# Reshaping a nanobody against a bacterial isomerase

The target is 5-carboxymethyl-2-hydroxymuconate Delta-isomerase from Aliiroseovarius. The site is a mostly helical surface formed by two stretches of the chain, with alanines, leucines and threonines among a few charged residues.

Target sequence: MPHIRIEYTGEADLGMQSLCEALLDALSAHDAIPNPASIKIRALQTAYAVMGSEAQSFAHAQFALLPGRSETVKSELAGLILTTMRAHLPQIANLSVDVEDLSPSYAKDVL

The binder is a nanobody of 124 residues, which starts as: EVQLLESGGGEVQPGGSLRLSCAASGFTFGDVAMSWYRQAPGKQREWVSTIFKGGITLYAESVKGRFTISRDNAKNTLYLQMSSLRAEDTAVYYCAKDGLLPLPSGGGELEIYWGQGTLVTVKP

The predicted pose of the binder on its target:
Amino acid sequence: MPHIRIEYTGEADLGMQSLCEALLDALSAHDAIPNPASIKIRALQTAYAVMGSEAQSFAHAQFALLPGRSETVKSELAGLILTTMRAHLPQIANLSVDVEDLSPSYAKDVL
Amino acid sequence: EVQLLESGGGEVQPGGSLRLSCAASGFTFGDVAMSWYRQAPGKQREWVSTIFKGGITLYAESVKGRFTISRDNAKNTLYLQMSSLRAEDTAVYYCAKDGLLPLPSGGGELEIYWGQGTLVTVKP
């Protein structure tokens, strides 16, 4: 049940649909993702933002998946996401990825 | 120490083909993502393609269907097979190694190591 939420600064027209599709492709092929059909990825432009540094652009990906992966596997997945983000967003100064486990109370309903 | 040495560049006619190679050393080649970037005269360096551990490949929209990235982990070599070349493909092509460096505070930081580049010129 992997979810990626990307929050970013700057113009809406940064190729975020292409980034989301590339992330889907890369994650769908990874052994740690047994059910690629359940992946959901969205990119959300910030309406207001400020940074504590001179850099004035950022994008952050929050990746949530069911528990059970090692920290080594989560680091590998974070690296895959971060590499893909840098490739698609060369103009954004600060990129970051956090990988978290979904809670044991995670629930879904699929039609 | 990380070393990346590109080769295979040259002049080619429109519609032609070239195969670029990147000899890699100084790290465990099969454990990392490898990429190709290019820089045309007067432009910023742009991403071309990435191959991840396990063989997952991604391509920039401008090269899909014409370029193929591959790796030979036994030879520590990254490849880019370019076909249907166009004038806009003229650039210096760079091999790149992507990887997370663990930080003492926890987490990691993306580090990209670059080769010296190989020039591809597509004649008008």

Numbering runs sequentially along each chain and follows no antibody scheme. All structures and outcomes here come from computation, and none is a measurement. Each round alters the reference, meaning the best design so far, and is compared with it.

## CDR2 across the two helices

Round 1 puts histidine in place of Phe52 and proline in place of Ile56, both in the binder's CDR2. The phenylalanine rests on target Leu80 and Thr83, and the isoleucine on target Ala26 and Ala29. The pair ranks far worse, and the model cannot place the binder reliably. Histidine is more polar and proline constrains the backbone, so either could unsettle the loop.

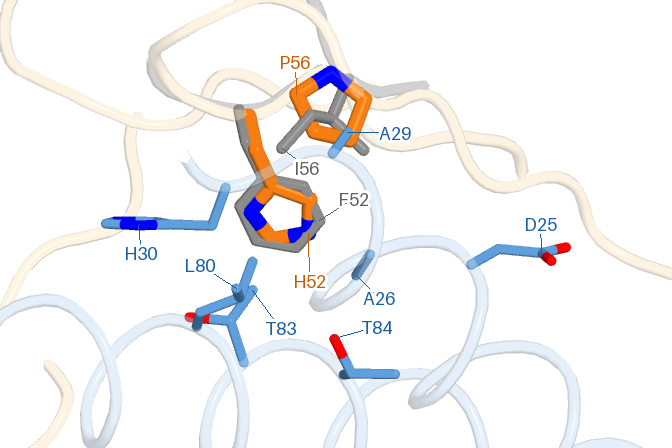
Histidine in place of Phe52 and proline in place of Ile56 near target Ala26, Ala29, Leu80 and Thr83, with old side chains gray, new ones orange and target residues blue. Throughout, dashed lines are the polar contacts of just the one model drawn; the description keeps to bonds found in a majority of the models.

Round 2 tries valine in place of Ile56, over the same alanines, and tryptophan in place of Leu58, which lies against target Ala22 and Thr84. Predicted binding is sharply reduced, with no dependable pose. The indole may be too bulky or the valine too short, but the two effects cannot be separated.

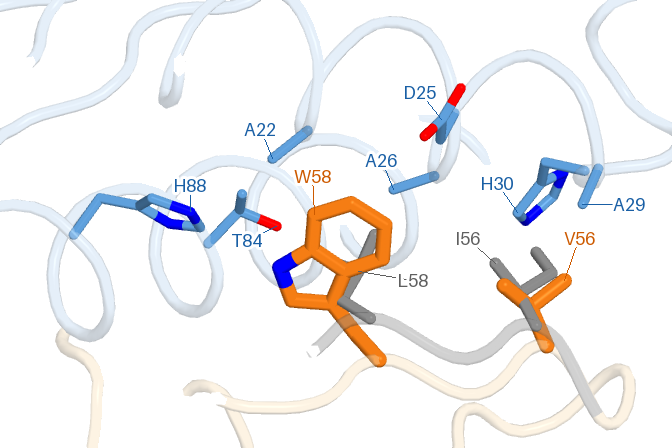
Tryptophan in place of Leu58 and valine in place of Ile56, near target Ala22, Ala26, Ala29 and Thr84.

Binder Lys53 forms a salt bridge with target Glu76, and round 3 puts tyrosine in its place. This is computed to be strongly unfavorable. The ring lies against the glutamate but offers no countercharge, which probably accounts for part of the loss.

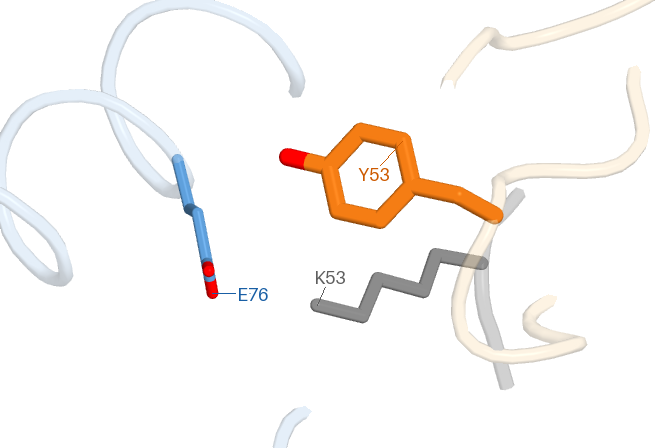
Tyrosine in place of Lys53, beside target Glu76.

## CDR3 and CDR2 around target Ser75 and Thr83

Round 4 moves to CDR3, with glutamate in place of Leu103 and lysine in place of Gly108. Neither original residue holds a steady contact with the target. The variant underperforms in silico, although Lys108 gains a hydrogen bond to target Ser75 and binder Asp98 gains one to target Thr83. These contacts do not explain the loss.

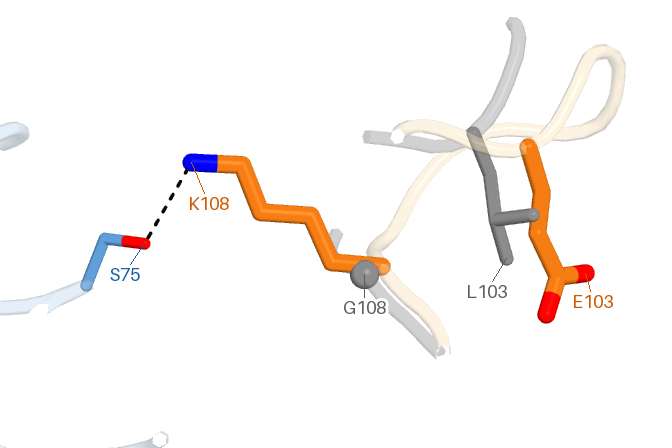
Lysine in place of Gly108 and glutamate in place of Leu103, with target Ser75.

In round 5, methionine goes in place of Phe52 and leucine in place of Asp98. Both original residues touch target Thr83, and the ring also covers target Leu80. The design ranks far worse and yields no trustworthy complex. Losing a rigid ring could be responsible, as could losing a polar neighbor for the threonine.

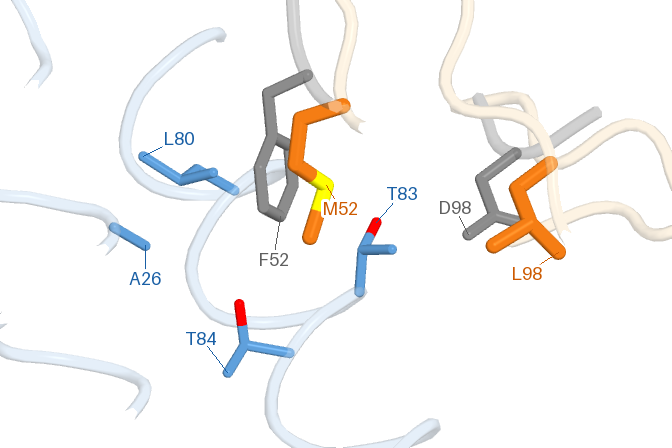
Methionine in place of Phe52 and leucine in place of Asp98, near target Leu80 and Thr83.

Round 6 has serine in place of Thr50, which grazes target Thr83, and glutamine in place of Leu58, which meets target Ala22 and Thr84. Predicted binding is reduced. Ser50 makes no lasting contact, while Gln58 stays on Ala22 and hydrogen-bonds to its backbone but leaves Thr84. Binder Phe52 trades target Thr83 for Ala26, and binder Ile56 picks up target Asp25. This suggests that CDR2 slips toward one helix at the other's expense.

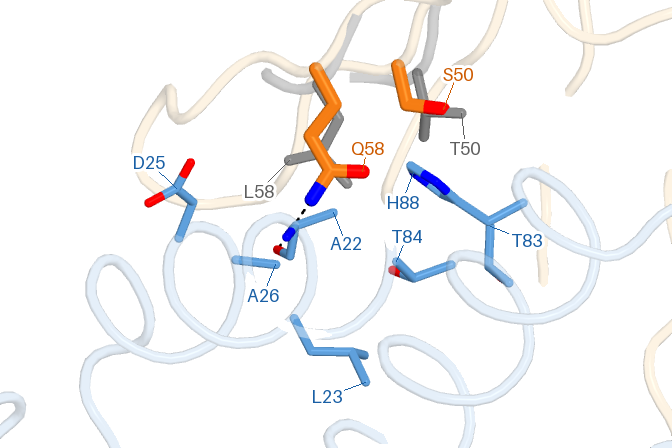
Glutamine in place of Leu58 and serine in place of Thr50, near target Ala22, Thr83 and Thr84.

Round 7 puts tyrosine in place of both Phe52, on target Leu80 and Thr83, and Ile56, on target Ala26 and Ala29. The combination is computed to be unfavorable. Tyr56 adds target Asp25 to its neighbors. Tyr52 keeps Leu80, reaches Ala26 and hydrogen-bonds to target Thr84, but gives up Thr83. The added contacts may not repay that loss or the cost of burying hydroxyls.

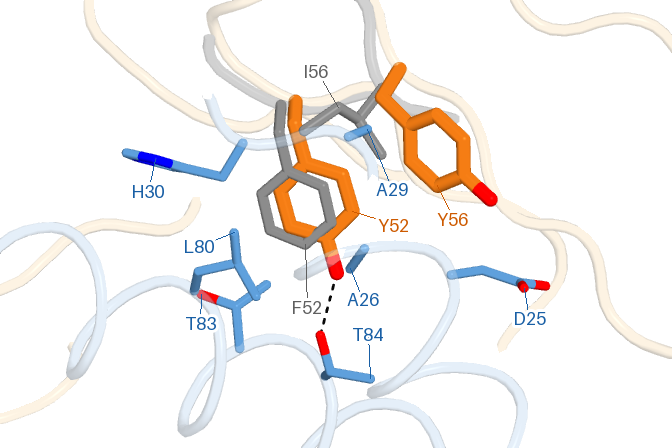
Tyrosines in place of Phe52 and Ile56, near target Asp25, Ala26, Leu80 and Thr84.

Round 8 introduces serine in place of Asp98, next to target Thr83, and glutamine in place of Leu100, which covers target Gly79. It underperforms by a wide margin in silico, and its pose is uncertain. A helical glycine leaves a shallow hollow that plausibly suits leucine better than an amide, though the serine may also contribute.

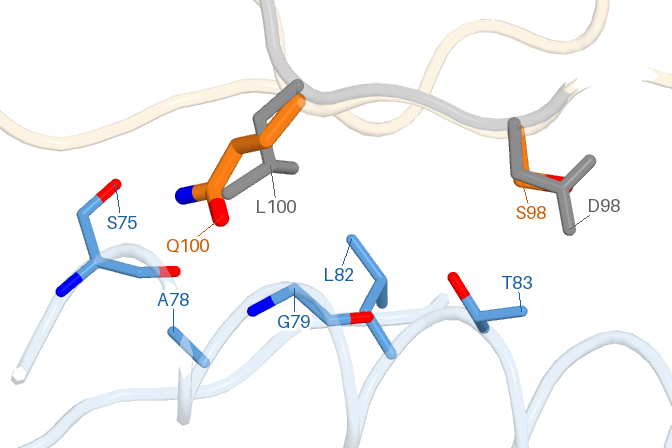
Glutamine in place of Leu100 and serine in place of Asp98, near target Gly79 and Thr83.

Round 9 tests glutamine in place of Gly108, which has no stable target contact. Predicted binding is improved, and this design becomes the reference. Gln108 hydrogen-bonds to the backbone of target Ser75, probably giving CDR3 an extra anchor. The salt bridge between binder Lys53 and target Glu76 disappears, so a design can advance without it.

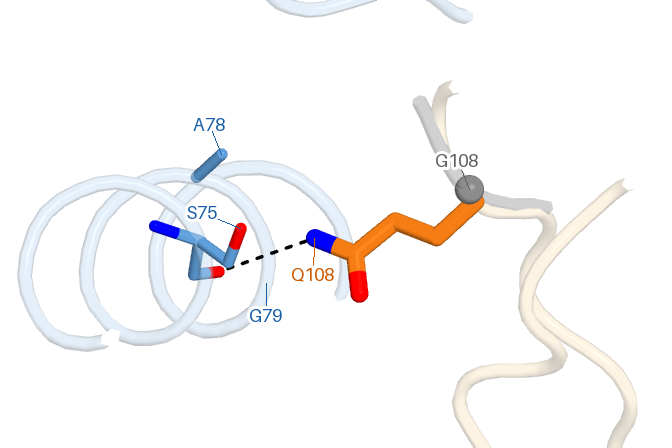
Glutamine in place of Gly108, with target Ser75, Ala78 and Gly79.

With Gln108 carried forward, round 10 puts leucine in place of Asp98 and arginine in place of Leu100, the residues against target Thr83 and Gly79 respectively. The variant ranks worse. Leu98 only brushes Thr83, and Arg100 leaves Gly79 for a glancing contact with target Ser75. The Lys53 salt bridge returns, but binder Leu110 loses target Arg86. Looser CDR3 packing is the likely cost.

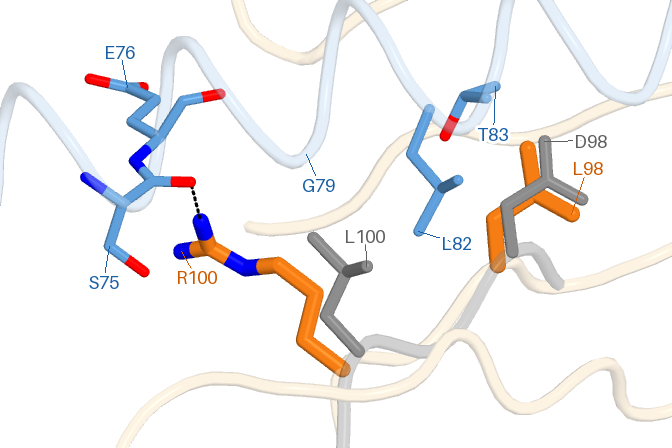
Arginine in place of Leu100 and leucine in place of Asp98, near target Ser75, Gly79 and Thr83.

## The nonpolar center

Round 11 combines tyrosine in place of Ile56 with histidine in place of Leu58. In this reference, the isoleucine touches target Ala26, Ala29 and His30, and the leucine touches target Ala22, Ala26 and Thr84. Predicted binding is greatly reduced, and no convincing arrangement emerges. Rings with polar groups may fit this methyl-rich patch less well than aliphatic chains do.

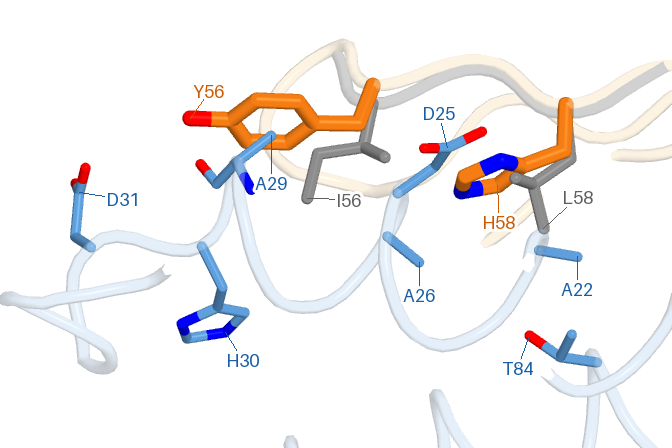
Tyrosine in place of Ile56 and histidine in place of Leu58, laid onto the reference pose near target Ala22, Ala26, Ala29 and Thr84.

Round 12 sets tryptophan in place of Phe52, on target Leu80 and Thr83, and tyrosine in place of Leu110, on target Leu82 and Arg86. The result ranks far worse. Both positions keep their partners, while Trp52 adds target Glu76 and Gly79 and Tyr110 adds target Thr83. The contacts offer no clear explanation, though the larger rings might strain the fit.

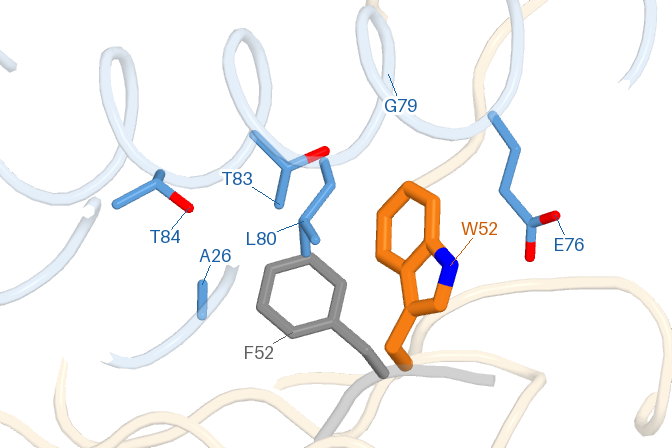
Tryptophan in place of Phe52, near target Glu76, Gly79, Leu80 and Thr83.

In round 13, phenylalanine goes in place of Leu58, against target Ala22, Ala26 and Thr84, and isoleucine in place of Leu100, over target Gly79. This is computed to be highly unfavorable, leaving the binder's position unresolved. Both replacements remain hydrophobic, which points to shape at one or both positions.

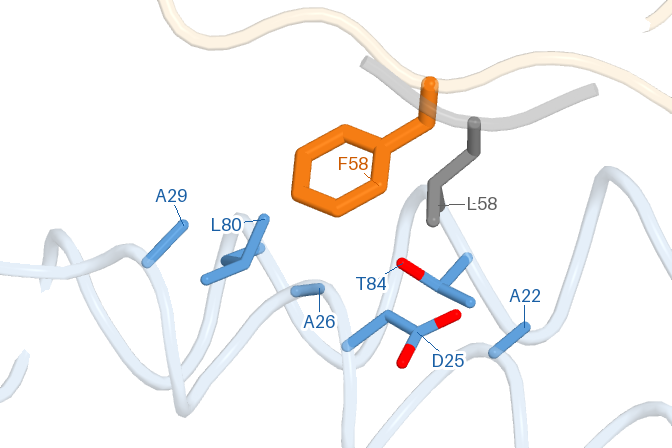
Phenylalanine in place of Leu58, near target Ala22, Ala26 and Thr84.

Round 14 puts methionine in place of Leu58, on that same patch, and asparagine in place of Asp98, against target Thr83. The pair outperforms the reference in silico, and both replacements are carried forward. Met58 retains only target Thr84, and Asn98 still sits on Thr83. A neutral amide may be easier to bury than a carboxylate, but neither replacement is tested alone.

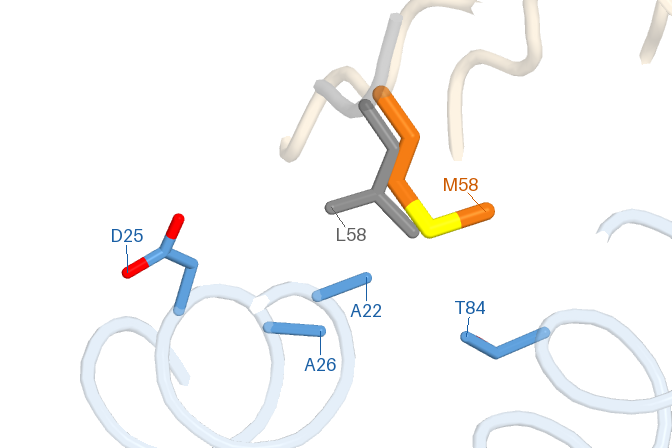
Methionine in place of Leu58, near target Ala22, Ala26 and Thr84.

## Along the target helix from Ser75 to Arg86

Round 15 tries valine in place of Lys53, which now only skims target Glu76. Predicted binding is reduced. Valine makes no consistent contact, and the loss suggests that a positive charge near the glutamate helps even without a formed salt bridge.

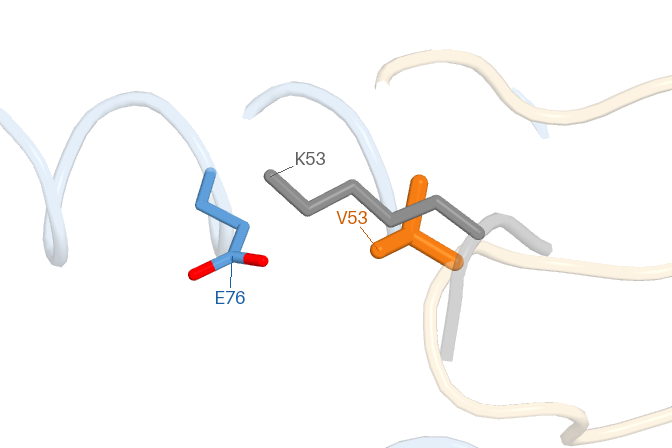
Valine in place of Lys53, with target Glu76.

Round 16 pairs tyrosine in place of Phe52, on target Leu80 and Thr83, with isoleucine in place of Leu110, on target Leu82 and Arg86. The variant underperforms heavily in silico and cannot be positioned with confidence. Both designs containing Tyr52 lose ground, which casts suspicion on the hydroxyl, although each carries a second replacement.

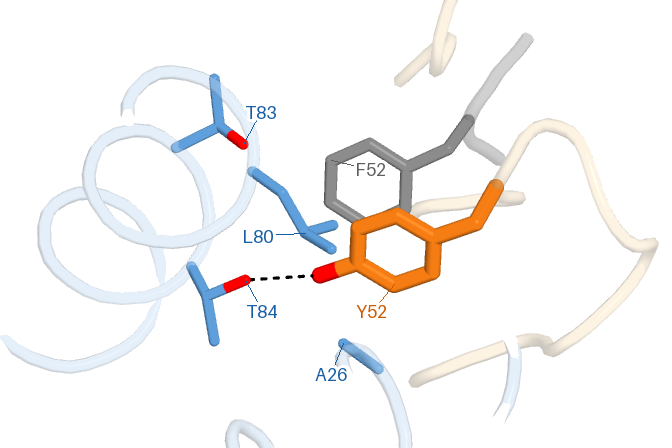
Tyrosine in place of Phe52, near target Leu80, Thr83 and Thr84.

Round 17 places arginine in place of Pro102, a CDR3 residue with no regular target partner. Predicted binding is essentially unchanged, so the reference keeps its proline. The arginine just reaches target Ser75, probably too lightly to matter.

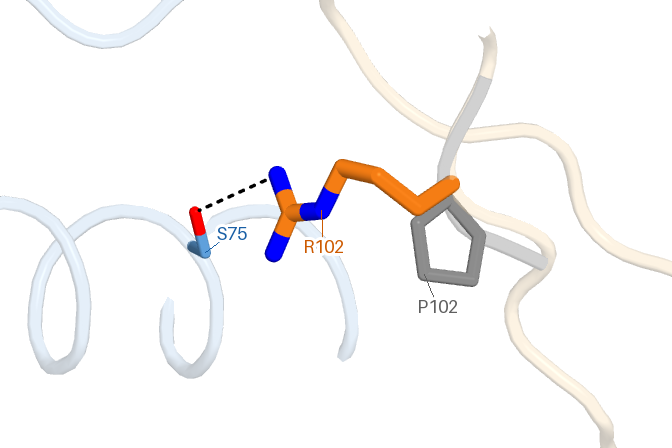
Arginine in place of Pro102, with target Ser75.

Round 18 has asparagine in place of Lys53, at the fringe of target Glu76, and serine in place of Asn98, on target Thr83. It ranks far worse. Neither new residue holds a contact, and the hydrogen bond from binder Gln108 moves from the backbone of target Ser75 to its side chain. Both new side chains may simply be too short.

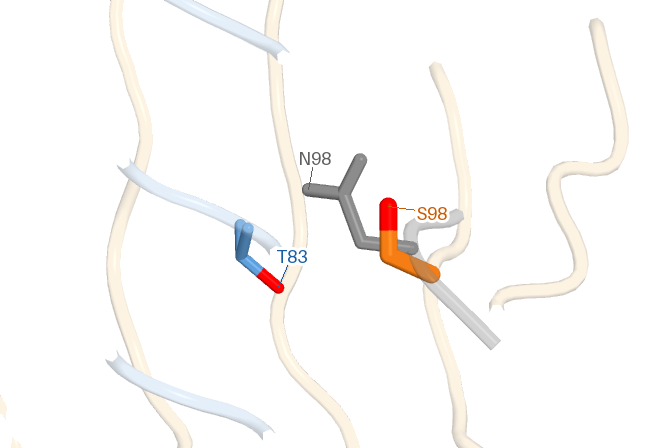
Serine in place of Asn98, with target Thr83.

Round 19 puts leucine back in place of Met58, which touches target Thr84, and lysine in place of Glu111, a CDR3 residue without a steady contact. The change is computed to be favorable and gives the new reference. Leu58 again spans target Ala22, Ala26 and Thr84, while Lys111 finds no lasting partner. Restored packing, a longer-range effect of the charge reversal, or both could explain the gain.

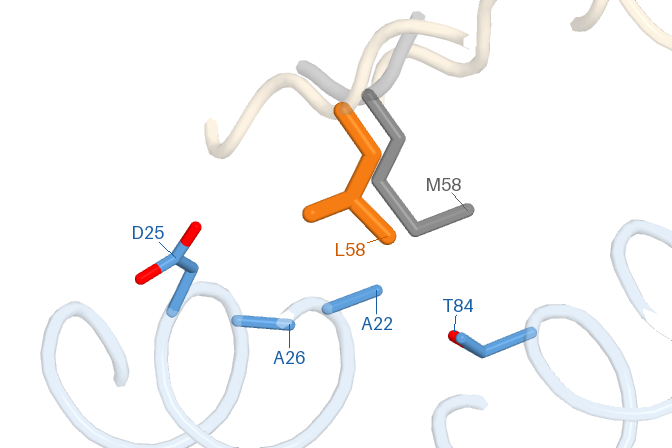
Leucine in place of Met58, near target Ala22, Ala26 and Thr84.

## The whole interface

The round 19 design is the best overall. It ranks far better than the start, and its interface is predicted with confidence. It carries asparagine in place of Asp98, glutamine in place of Gly108 and lysine in place of Glu111.

Final sequence: EVQLLESGGGEVQPGGSLRLSCAASGFTFGDVAMSWYRQAPGKQREWVSTIFKGGITLYAESVKGRFTISRDNAKNTLYLQMSSLRAEDTAVYYCAKNGLLPLPSGGQELKIYWGQGTLVTVKP

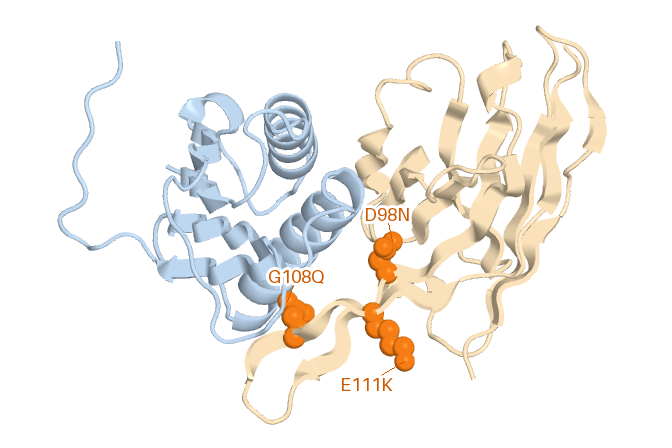
The final complex, with the target pale blue, the binder pale orange and side chains that differ from the start as orange spheres.

The predictions favor a closely fitted nonpolar center. In CDR2, that means Phe52 on target Leu80 and Thr83, with aliphatic Ile56 and Leu58 over the target's alanines, reaching its His30 and Thr84 respectively. In CDR3, Leu100 covers target Gly79, and Leu110 lies along target Leu82 and Arg86. Framework Trp47 rests on target Ala87 and His88, though it is never varied.

Around that center, the predictions favor glutamine at binder position 108, bonded to the backbone of target Ser75, which is the only gain traced to a single replacement. They also favor keeping Lys53 near target Glu76. Binder Asn98 and Lys111 belong to the best combination, but each arrives with another replacement.

The changes to avoid are larger rings or more polar groups in the nonpolar center, serine or leucine at binder position 98, and removal of the charge at binder position 53. Most of that evidence comes from paired replacements, so it is firmer as a pattern than for any one residue. On this surface, extra contacts alone do not reliably improve predicted binding.